# Fitting a nanobody to a phage tail assembly protein

How do you grip a surface that is both oily and charged? The site on this phage tail assembly protein from Burkholderiales posed that problem: aromatic rings lay among lysines, glutamates and arginines, on helices beside a polar loop. A binder had to cover the rings without leaving charges stranded.

The target sequence: MAIKKGNAPKTIPAKLTIKGQGETNALNLTYRNLKSTEFKDFVESLQGKKDPFYPSVAVHIVAEWDTDYSLSIEGMQELEDERPGTLRAIIEGFHKSRQFALEKN

The starting nanobody: QVQLQESGGGLVQAGGSLRLSCAASGSIFGIVMMGWYRQAPGKEREFVATIILDRIIAYADSVKGRFTISRDNAKNTVYLQMNSLKPEDTAVYYCAVLALSPDNPYIPTNYWGQGTQVTVSS

This is the structural model for those sequences.
């Protein structure tokens, strides 16, 4: 399929494997495939806001997921409190899922 | 408090190159975003280039292909390599850093450098 202006996927399904607390868990989610300039604008908009940074980013980039935590600041805070490091994993998955990569040999 | 030290500006002929540097120091919990804005006389400050979360790079359309942003993580320093300079690039270039401070490690605060003049003669 050819690359054309404006034909990048709008969403990206992903599965994260999270290890910790003696468990291995799957987190299935769908990312919003933001343009790099859109992500820049969003991150800048968080300057001076009262909501915490990492939960705010996670709410913004996750369109849906298979957990029963709410897609909200409160839900992200609850998830991170119970499973520290999960928000960073979600954000890293966002970066990795959007990268265009050449095949290696 | 975060302090920014900018360097690398100056006068250059059209088609030339300059490399800007900006080092962030002080009480930094984490850096979310580092980048460059510019302001020409009588104009609004405009976005040039930024690195977000060490991973995502964004450029203004007017500089794509000519400017390259990079970062030295060990030094908390961002660089802007400016090639193929045009008179339209003449401006004061400001380093901007969005950082989490120890006082409020969840809420980002923006810090600006003093600016460095770049003048491109025809």
């Amino acid at each position: 399929m050819a690359i054309k202006k404006g034909n990048a996927p709008k969403t990206i399904p992903a599965k994260l494997t999270i290890k910790g607390q003696g468990e291995t868990n799957a987190l299935n989610l769908t990312y919003r495939n933001l343009k790099s300039t859109e992500f820049k604008d969003f991150v800048e908009s968080l300057q001076g806001k009262k909501d915490p940074f990492y939960p705010s980013v996670a709410v913004h980039i996750v369109a849906e997921w298979d957990t029963d935590y709410s897609l909200s600041i409160e839900g992200m805070q609850e998830l991170e409190d119970e499973r520290p490091g999960t928000l960073r994993a979600i954000i890293e998955g966002f970066h990795k899922s959007r990268q265009f990569a050449l095949e290696k040999n | 408090q975060v302090q920014l030290q900018e360097s690398g500006g100056g006068l250059v002929q059209a088609g030339g190159s300059l490399r800007l540097s900006c080092a962030a120091s002080g009480s930094i919990f984490g850096i979310v975003m580092m980048g460059w804005y510019r302001q020409a006389p009588g104009k609004e400050r405009e976005f040039v280039a930024t690195i977000i979360l060490d991973r995502i790079i964004a450029y203004a359309d007017s500089v794509k292909g000519r400017f390259t942003i990079s970062r030295d993580n060990a030094k908390n320093t961002v660089y802007l390599q400016m090639n193929s300079l045009k008179p339209e690039d003449t401006a004061v270039y400001y380093c901007a850093v969005l950082a989490l401070s120890p006082d409020n490690p969840y809420i980002p605060t923006n810090y600006w450098g003093q600016g460095t003049q770049v003048t491109v003669s025809s």

Every structure and outcome here was computed, and none was measured. Numbering runs sequentially along each chain, with no antibody scheme. Each mutant was built on the best design so far and compared with it, and its mutations were kept only if it did better. Mutated residues always belong to the nanobody, and their partners to the target.

## The lysine-rich loop and its neighboring helix

We begin with T50V and Y106L. Thr50 lay against the target's Lys40, while Tyr106 rested on Pro52 and made a backbone hydrogen bond with Phe53. The mutant underperformed in silico, and the model could not place it reliably. Losing either the hydroxyl near lysine or the ring against proline may have mattered.

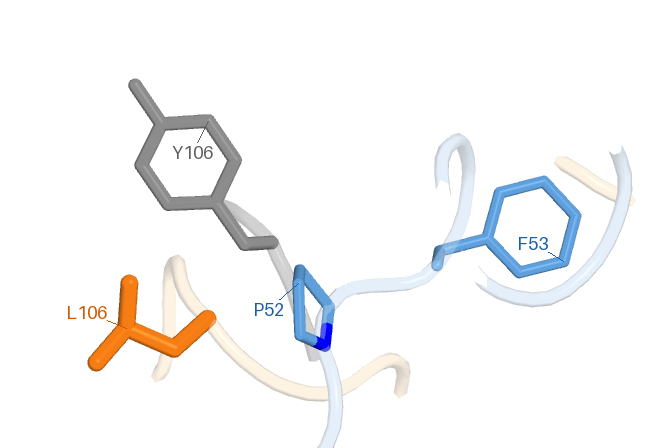
Y106L beside target Pro52 and Phe53, with the old side chain gray, the new one orange and target residues blue. Each close-up shows one of several predicted models, with close polar atoms joined by dashes; the text goes by what most predictions agree on, which may be fewer bonds.

Next door, I107F replaced an isoleucine that lay along the target's Gly48, Lys49 and Lys50. This was predicted to impair binding severely. No dependable pose emerged, perhaps because a rigid ring was too bulky for that loop.

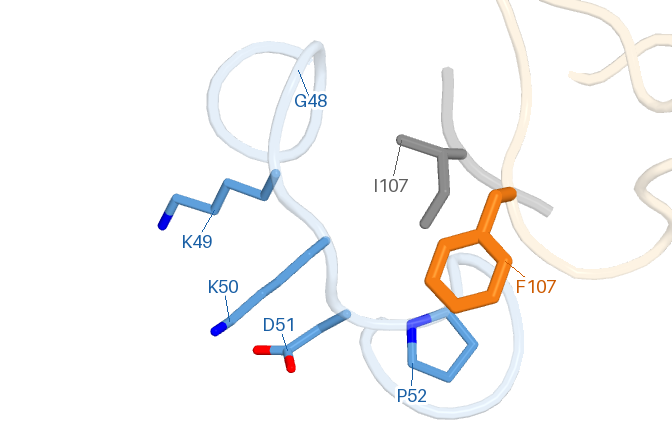
I107F beside the target loop from Gly48 to Pro52.

M33T and N110L came together. Met33 had reached the target's Lys40, Val43 and Glu44, and Asn110 had touched Gln47. By the model, this mutant was less likely to bind, and its position was uncertain. Threonine lacks methionine's reach and leucine lacks asparagine's polarity, so either could have been responsible.

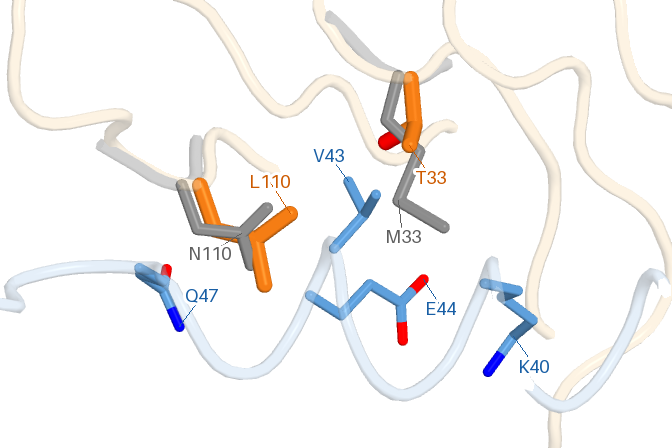
M33T and N110L with target Lys40, Val43, Glu44 and Gln47.

I107T returned to the isoleucine along the target's Gly48 to Lys50. It outperformed the starting design in silico and became the best design so far. Thr107 touched only Lys49, so extra contact was not the explanation. A small polar side chain probably suited this charged loop better than a greasy one.

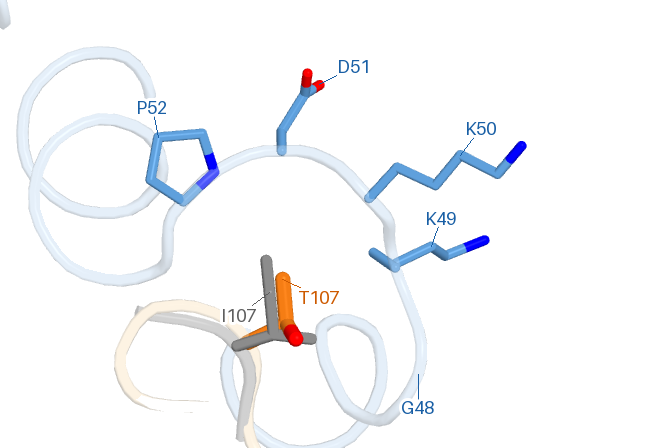
I107T beside target Gly48, Lys49, Lys50, Asp51 and Pro52.

## The aromatic patch and its borders

In CDR2, L53N changed a leucine nestled among the target's Phe39, Phe53, Tyr54 and His95. The mutant was much less likely to bind, by the model, which found no convincing pose. An amide among those rings would presumably give up water without gaining enough in return.

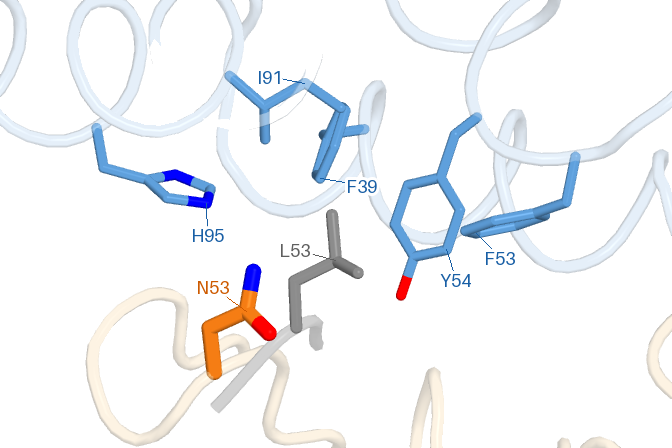
L53N among target Phe39, Phe53, Tyr54, Ile91 and His95.

Then came R55K, I56H, L100W and N110Y. Arg55 formed a salt bridge with the target's Glu92 and leaned on His95, while Ile56 touched Ser36, Phe39, Phe94 and His95. Leu100 grazed Phe53 and Tyr54, and Asn110 met Gln47. The combination underperformed badly in silico and had no reliable placement. The new rings may have crowded the interface, but no mutation could be singled out.

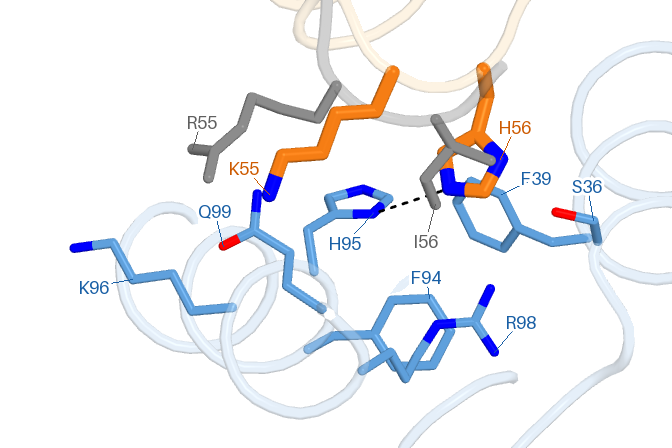
I56H and R55K near target Ser36, Phe39, Phe94 and His95.

V32E and L98D put acids in place of Val32, which touched the target's Phe53, and Leu98, which touched Val43 and Gln47. A large loss of binding was predicted, and the pose was left unresolved. Burying carboxylates against nonpolar groups is costly, which seemed the likely reason.

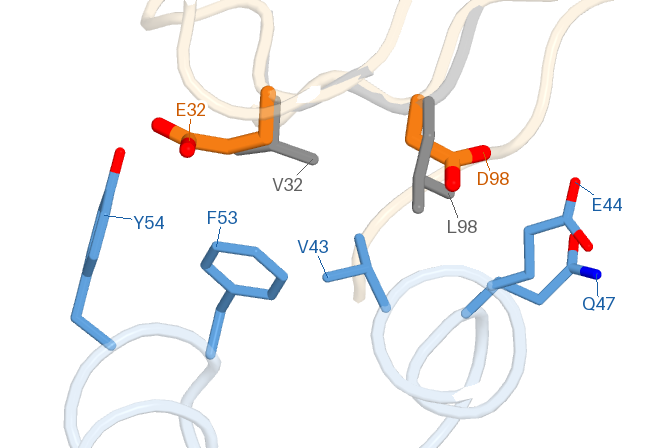
L98D and V32E with target Val43, Glu44, Gln47, Phe53 and Tyr54.

Another mutant combined I52P, L53T, T107F and N110L. Ile52 sat on the target's Phe39, Lys40 and Val43, Leu53 in the aromatic patch, Thr107 on Lys49 and Asn110 on Gln47. It fell far behind in silico, with no trustworthy pose. Phe107 had already fared poorly alone, and proline may also have distorted CDR2.

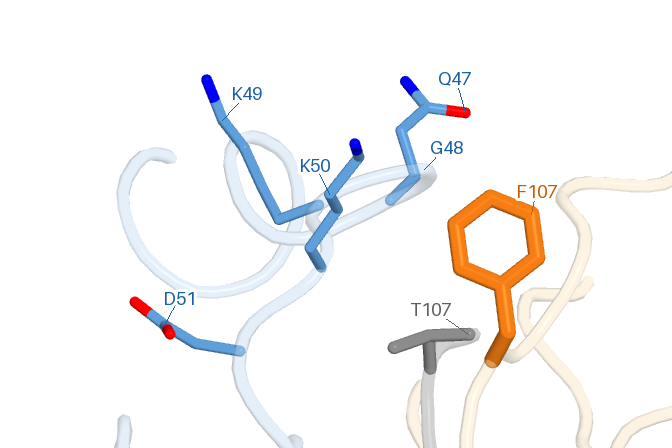
T107F beside the target stretch from Gln47 to Asp51.

## The charged edges

A58V and N110K altered Ala58, beside the target's Ser36 and Thr37, and Asn110, beside Gln47. The pair was predicted to improve binding, and both were carried forward. Val58 touched Ser36 and Lys40, while Lys110 kept Gln47 and added a salt bridge to Glu44. The nanobody's Ile56 lost contact with target Phe94. The new charge pair was a plausible source of the gain, though valine's added bulk may have shared the credit.

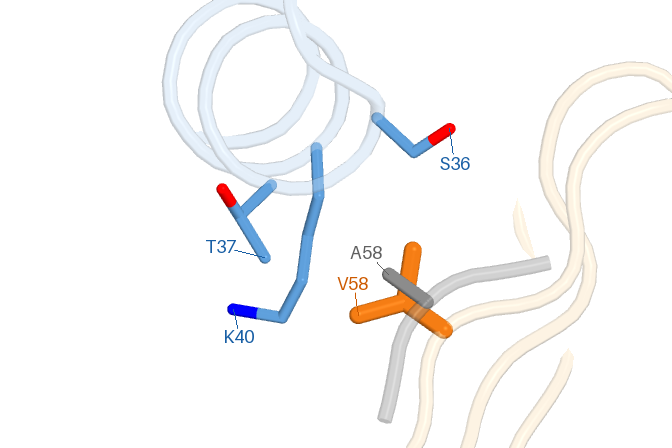
A58V with target Ser36, Thr37 and Lys40.

Now consider L53T, I56V, L98G and P108R. Leu53 and Ile56 both contacted the target's Phe39 and His95, Leu98 covered Val43 and Gln47, and Pro108 met Leu46 and Phe53. By the model, binding became far less likely, and no clear pose remained. Trimming several hydrophobic side chains while adding a charge probably removed too much packing.

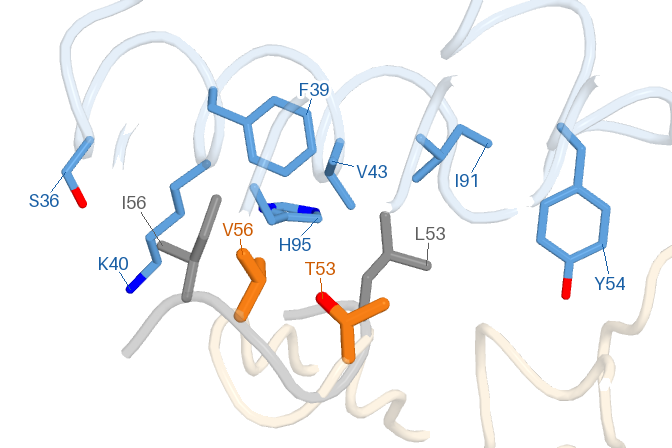
L53T and I56V near target Ser36, Phe39, Val43, Tyr54 and His95.

G30D and S101T changed residues that had no steady contact with the target. This mutant outperformed its parent in silico and became the best design so far. Asp30 made a hydrogen bond to the target's Tyr54 and a salt bridge with Arg88, while Thr101 still made no lasting contact. That pointed to the aspartate, although it was not tested alone.

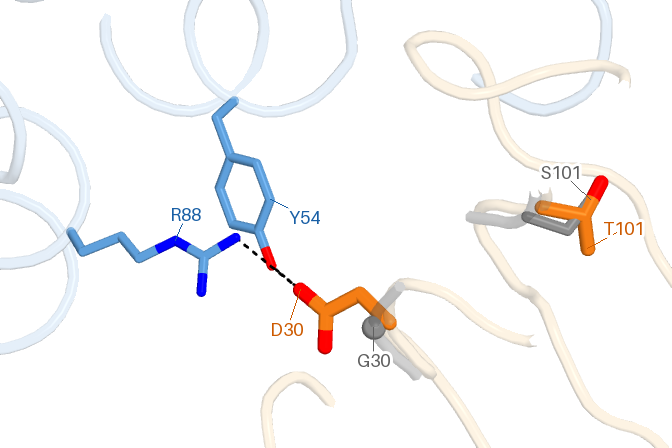
G30D and S101T with target Tyr54 and Arg88.

## Around the target's Phe53 and Tyr54

D30W, V32P, L53M and L100I were introduced together. Asp30 held the target's Tyr54 and Arg88, Val32 touched Phe53, Leu53 lay on Phe39, Phe53 and His95, and Leu100 met Tyr54. The prediction was sharply impaired binding, without a settled pose. Losing the acid or forcing proline into CDR1 could each have contributed.

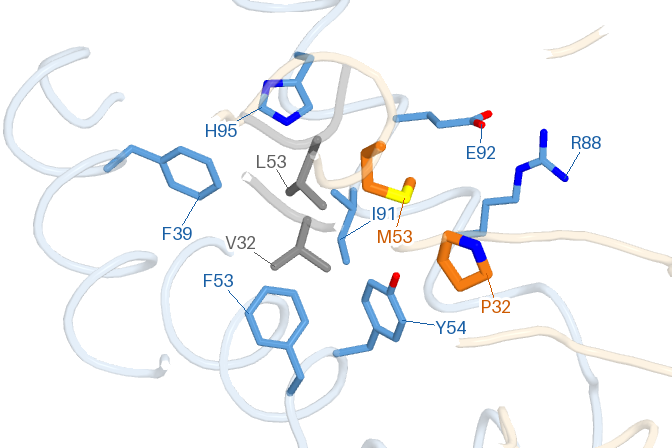
L53M and V32P near target Phe39, Phe53, Tyr54, Arg88 and His95.

L53F came with D54G, D103E and P108A. Leu53 touched the target's Phe39, Phe53 and His95, while Pro108 touched Leu46 and Phe53 and made a backbone hydrogen bond to Gly48. Neither aspartate had a steady partner. The model judged this mutant more likely to bind, and all its mutations were kept.

The nanobody's new Phe53 retained leucine's partners and also reached Tyr54, Val57 and Ile91. Ala108 gave up Leu46 but preserved the other interactions, while Gly54 and Glu103 stayed unengaged. Elsewhere, Leu100 gained the target's Phe53 and Thr107 lost Lys49. Fuller packing of the aromatic patch was the likeliest explanation, though it was not isolated.

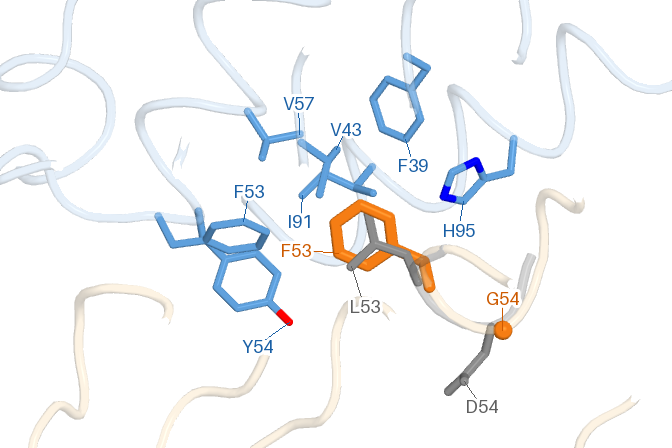
L53F and D54G with target Phe39, Phe53, Tyr54, Val57, Ile91 and His95.

D30R and L98W replaced the acid paired with the target's Tyr54 and Arg88, and the leucine on Val43 and Gln47. In silico, the mutant underperformed by a wide margin. Arg30 brought a positive charge close to Arg88, and Trp98 only brushed Gln47. The pose shifted, and the nanobody's Lys110 lost its bridge to Glu44. Repulsion and excess bulk probably both played a part.

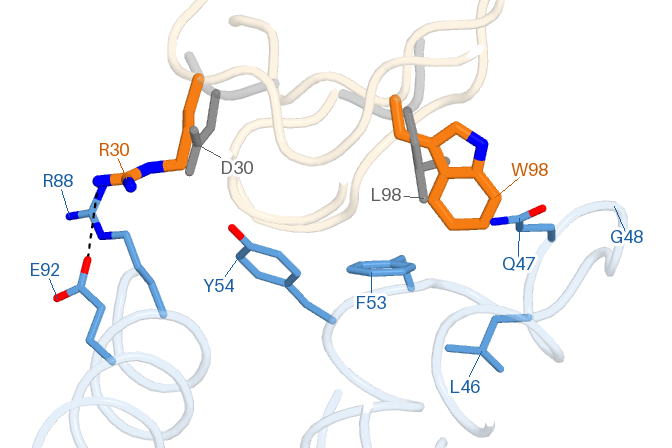
L98W and D30R with target Leu46, Gln47, Tyr54 and Arg88.

F53N and L98V shrank the nanobody's ring in the aromatic patch and its leucine on target Val43 and Gln47. Binding was predicted to suffer greatly. Asn53 managed a hydrogen bond to His95, Val98 scarcely reached Gln47, and the nanobody's Ile52 lost Val43. Apparently a hydrogen bond could not repay so much lost packing.

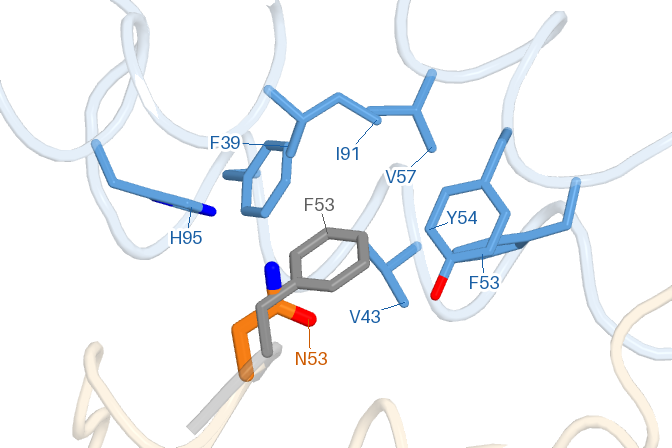
F53N among target Phe39, Phe53, Tyr54, Val57, Ile91 and His95.

## Between the target's His95 and Gln47

What about R55A with P102R? Arg55 bridged to the target's Glu92 and touched His95, whereas Pro102 had no steady partner. Predicted binding was essentially unchanged, so the best design so far stood. Ala55 still touched His95, Arg102 found no partner, and the nanobody's Phe53 lost His95. The salt bridge seemed dispensable, perhaps because water competed for it, although Arg102 might have masked a loss.

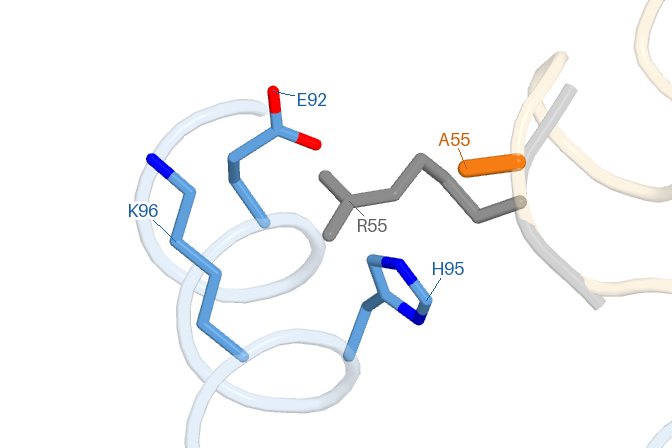
R55A with target Glu92, His95 and Lys96.

V32Y and R55L changed the valine on the target's Phe53 and that same arginine by Glu92 and His95. This mutant was far less likely to bind, by the model, and could not be placed with confidence. Since removing the arginine had just been tolerated, crowding by Tyr32 was the stronger suspect.

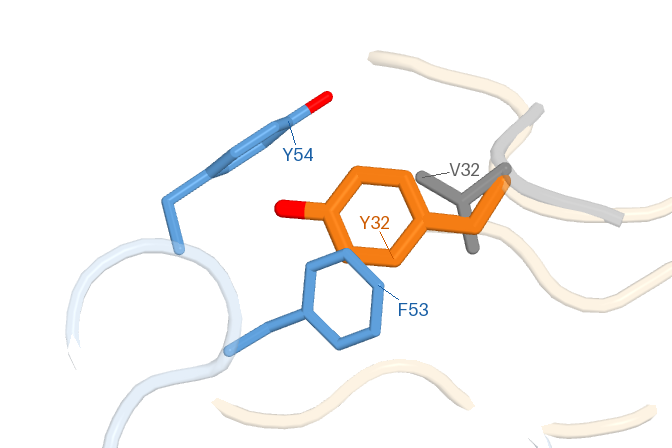
V32Y beside target Phe53 and Tyr54.

D30Y and L98I revisited the aspartate on the target's Tyr54 and Arg88, and the leucine on Val43 and Gln47. They were predicted to impair binding. Tyr30 merely skimmed Tyr54, and Ile98 touched Glu44 and Gln47 but missed Val43. The nanobody's Phe53 also lost Tyr54 and Val57. Both the missing acid and isoleucine's different branching may have loosened the fit.

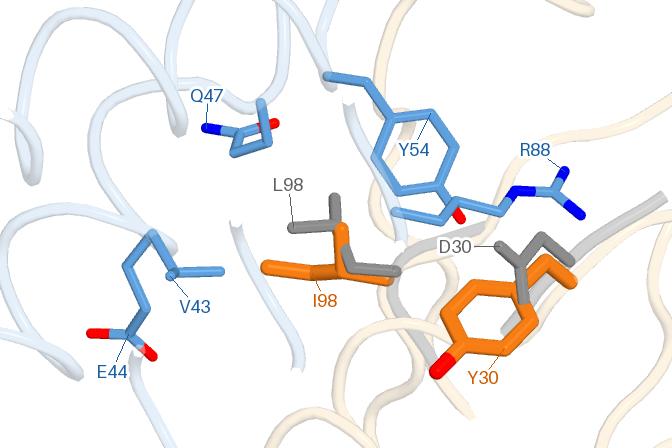
L98I and D30Y with target Val43, Glu44, Gln47, Tyr54 and Arg88.

F53G and I56L removed the nanobody's ring from the aromatic patch and reshaped the isoleucine on target Ser36, Phe39 and His95. The mutant underperformed in silico. Leu56 kept those partners, but Gly53 made no steady contact, and Leu100 lost the target's Phe53. The vacated patch was the probable cause.

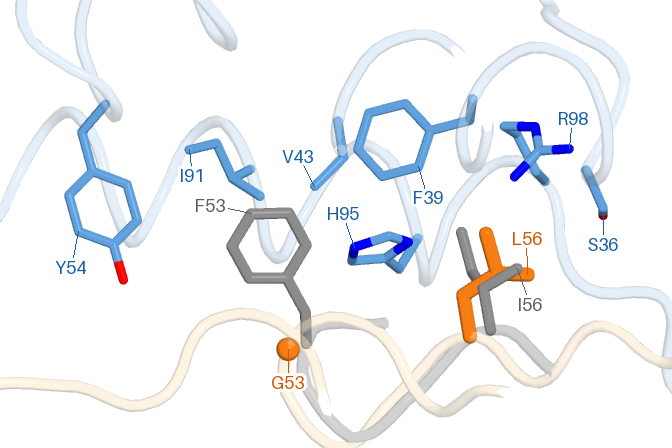
I56L and F53G with target Ser36, Phe39, Tyr54, Ile91 and His95.

## The interface as a whole

The best design overall carried G30D, L53F, D54G, A58V, S101T, D103E, I107T, P108A and N110K. It far outperformed the starting nanobody in silico, and its interface was predicted with confidence.

Its sequence: QVQLQESGGGLVQAGGSLRLSCAASGSIFDIVMMGWYRQAPGKEREFVATIIFGRIIVYADSVKGRFTISRDNAKNTVYLQMNSLKPEDTAVYYCAVLALTPENPYTATKYWGQGTQVTVSS

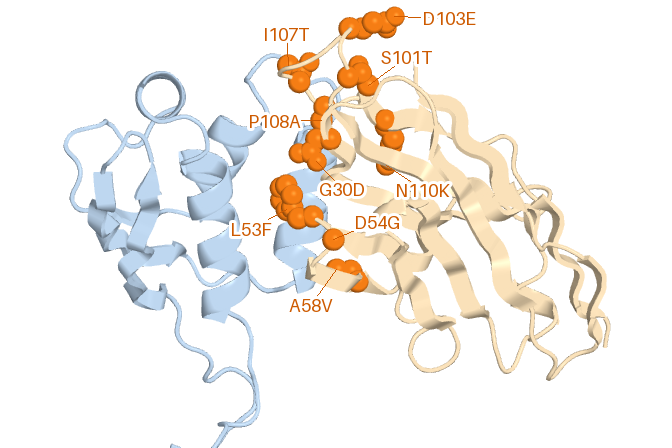
The final complex, with the target pale blue, the nanobody pale orange and side chains that differ from the start as orange spheres.

So what did this target want? The predictions favored a hydrophobic center, with phenylalanine at nanobody position 53 filling the patch around target Phe39, Phe53, Tyr54 and His95. Ile52, Ile56, Val58 and Leu100 extended the packing. A compact valine at 32 and leucine at 98 were never bettered, though their replacements always came with other mutations.

At the edges, the predictions favored complementary charges: aspartate at 30 for the target's Arg88 and Tyr54, and lysine at 110 for Glu44. Arginine at 55 appeared optional. Along the target's loop, they favored small, polar threonine at 107, with the backbone of positions 106 and 108 hydrogen-bonded to target Phe53 and Gly48.

The choices to avoid, by the model, were a small or polar residue at 53 and a bulky ring at 107. Less certainly, it also disfavored acids or large rings at 32 and 98, and a positive charge facing the target's Arg88.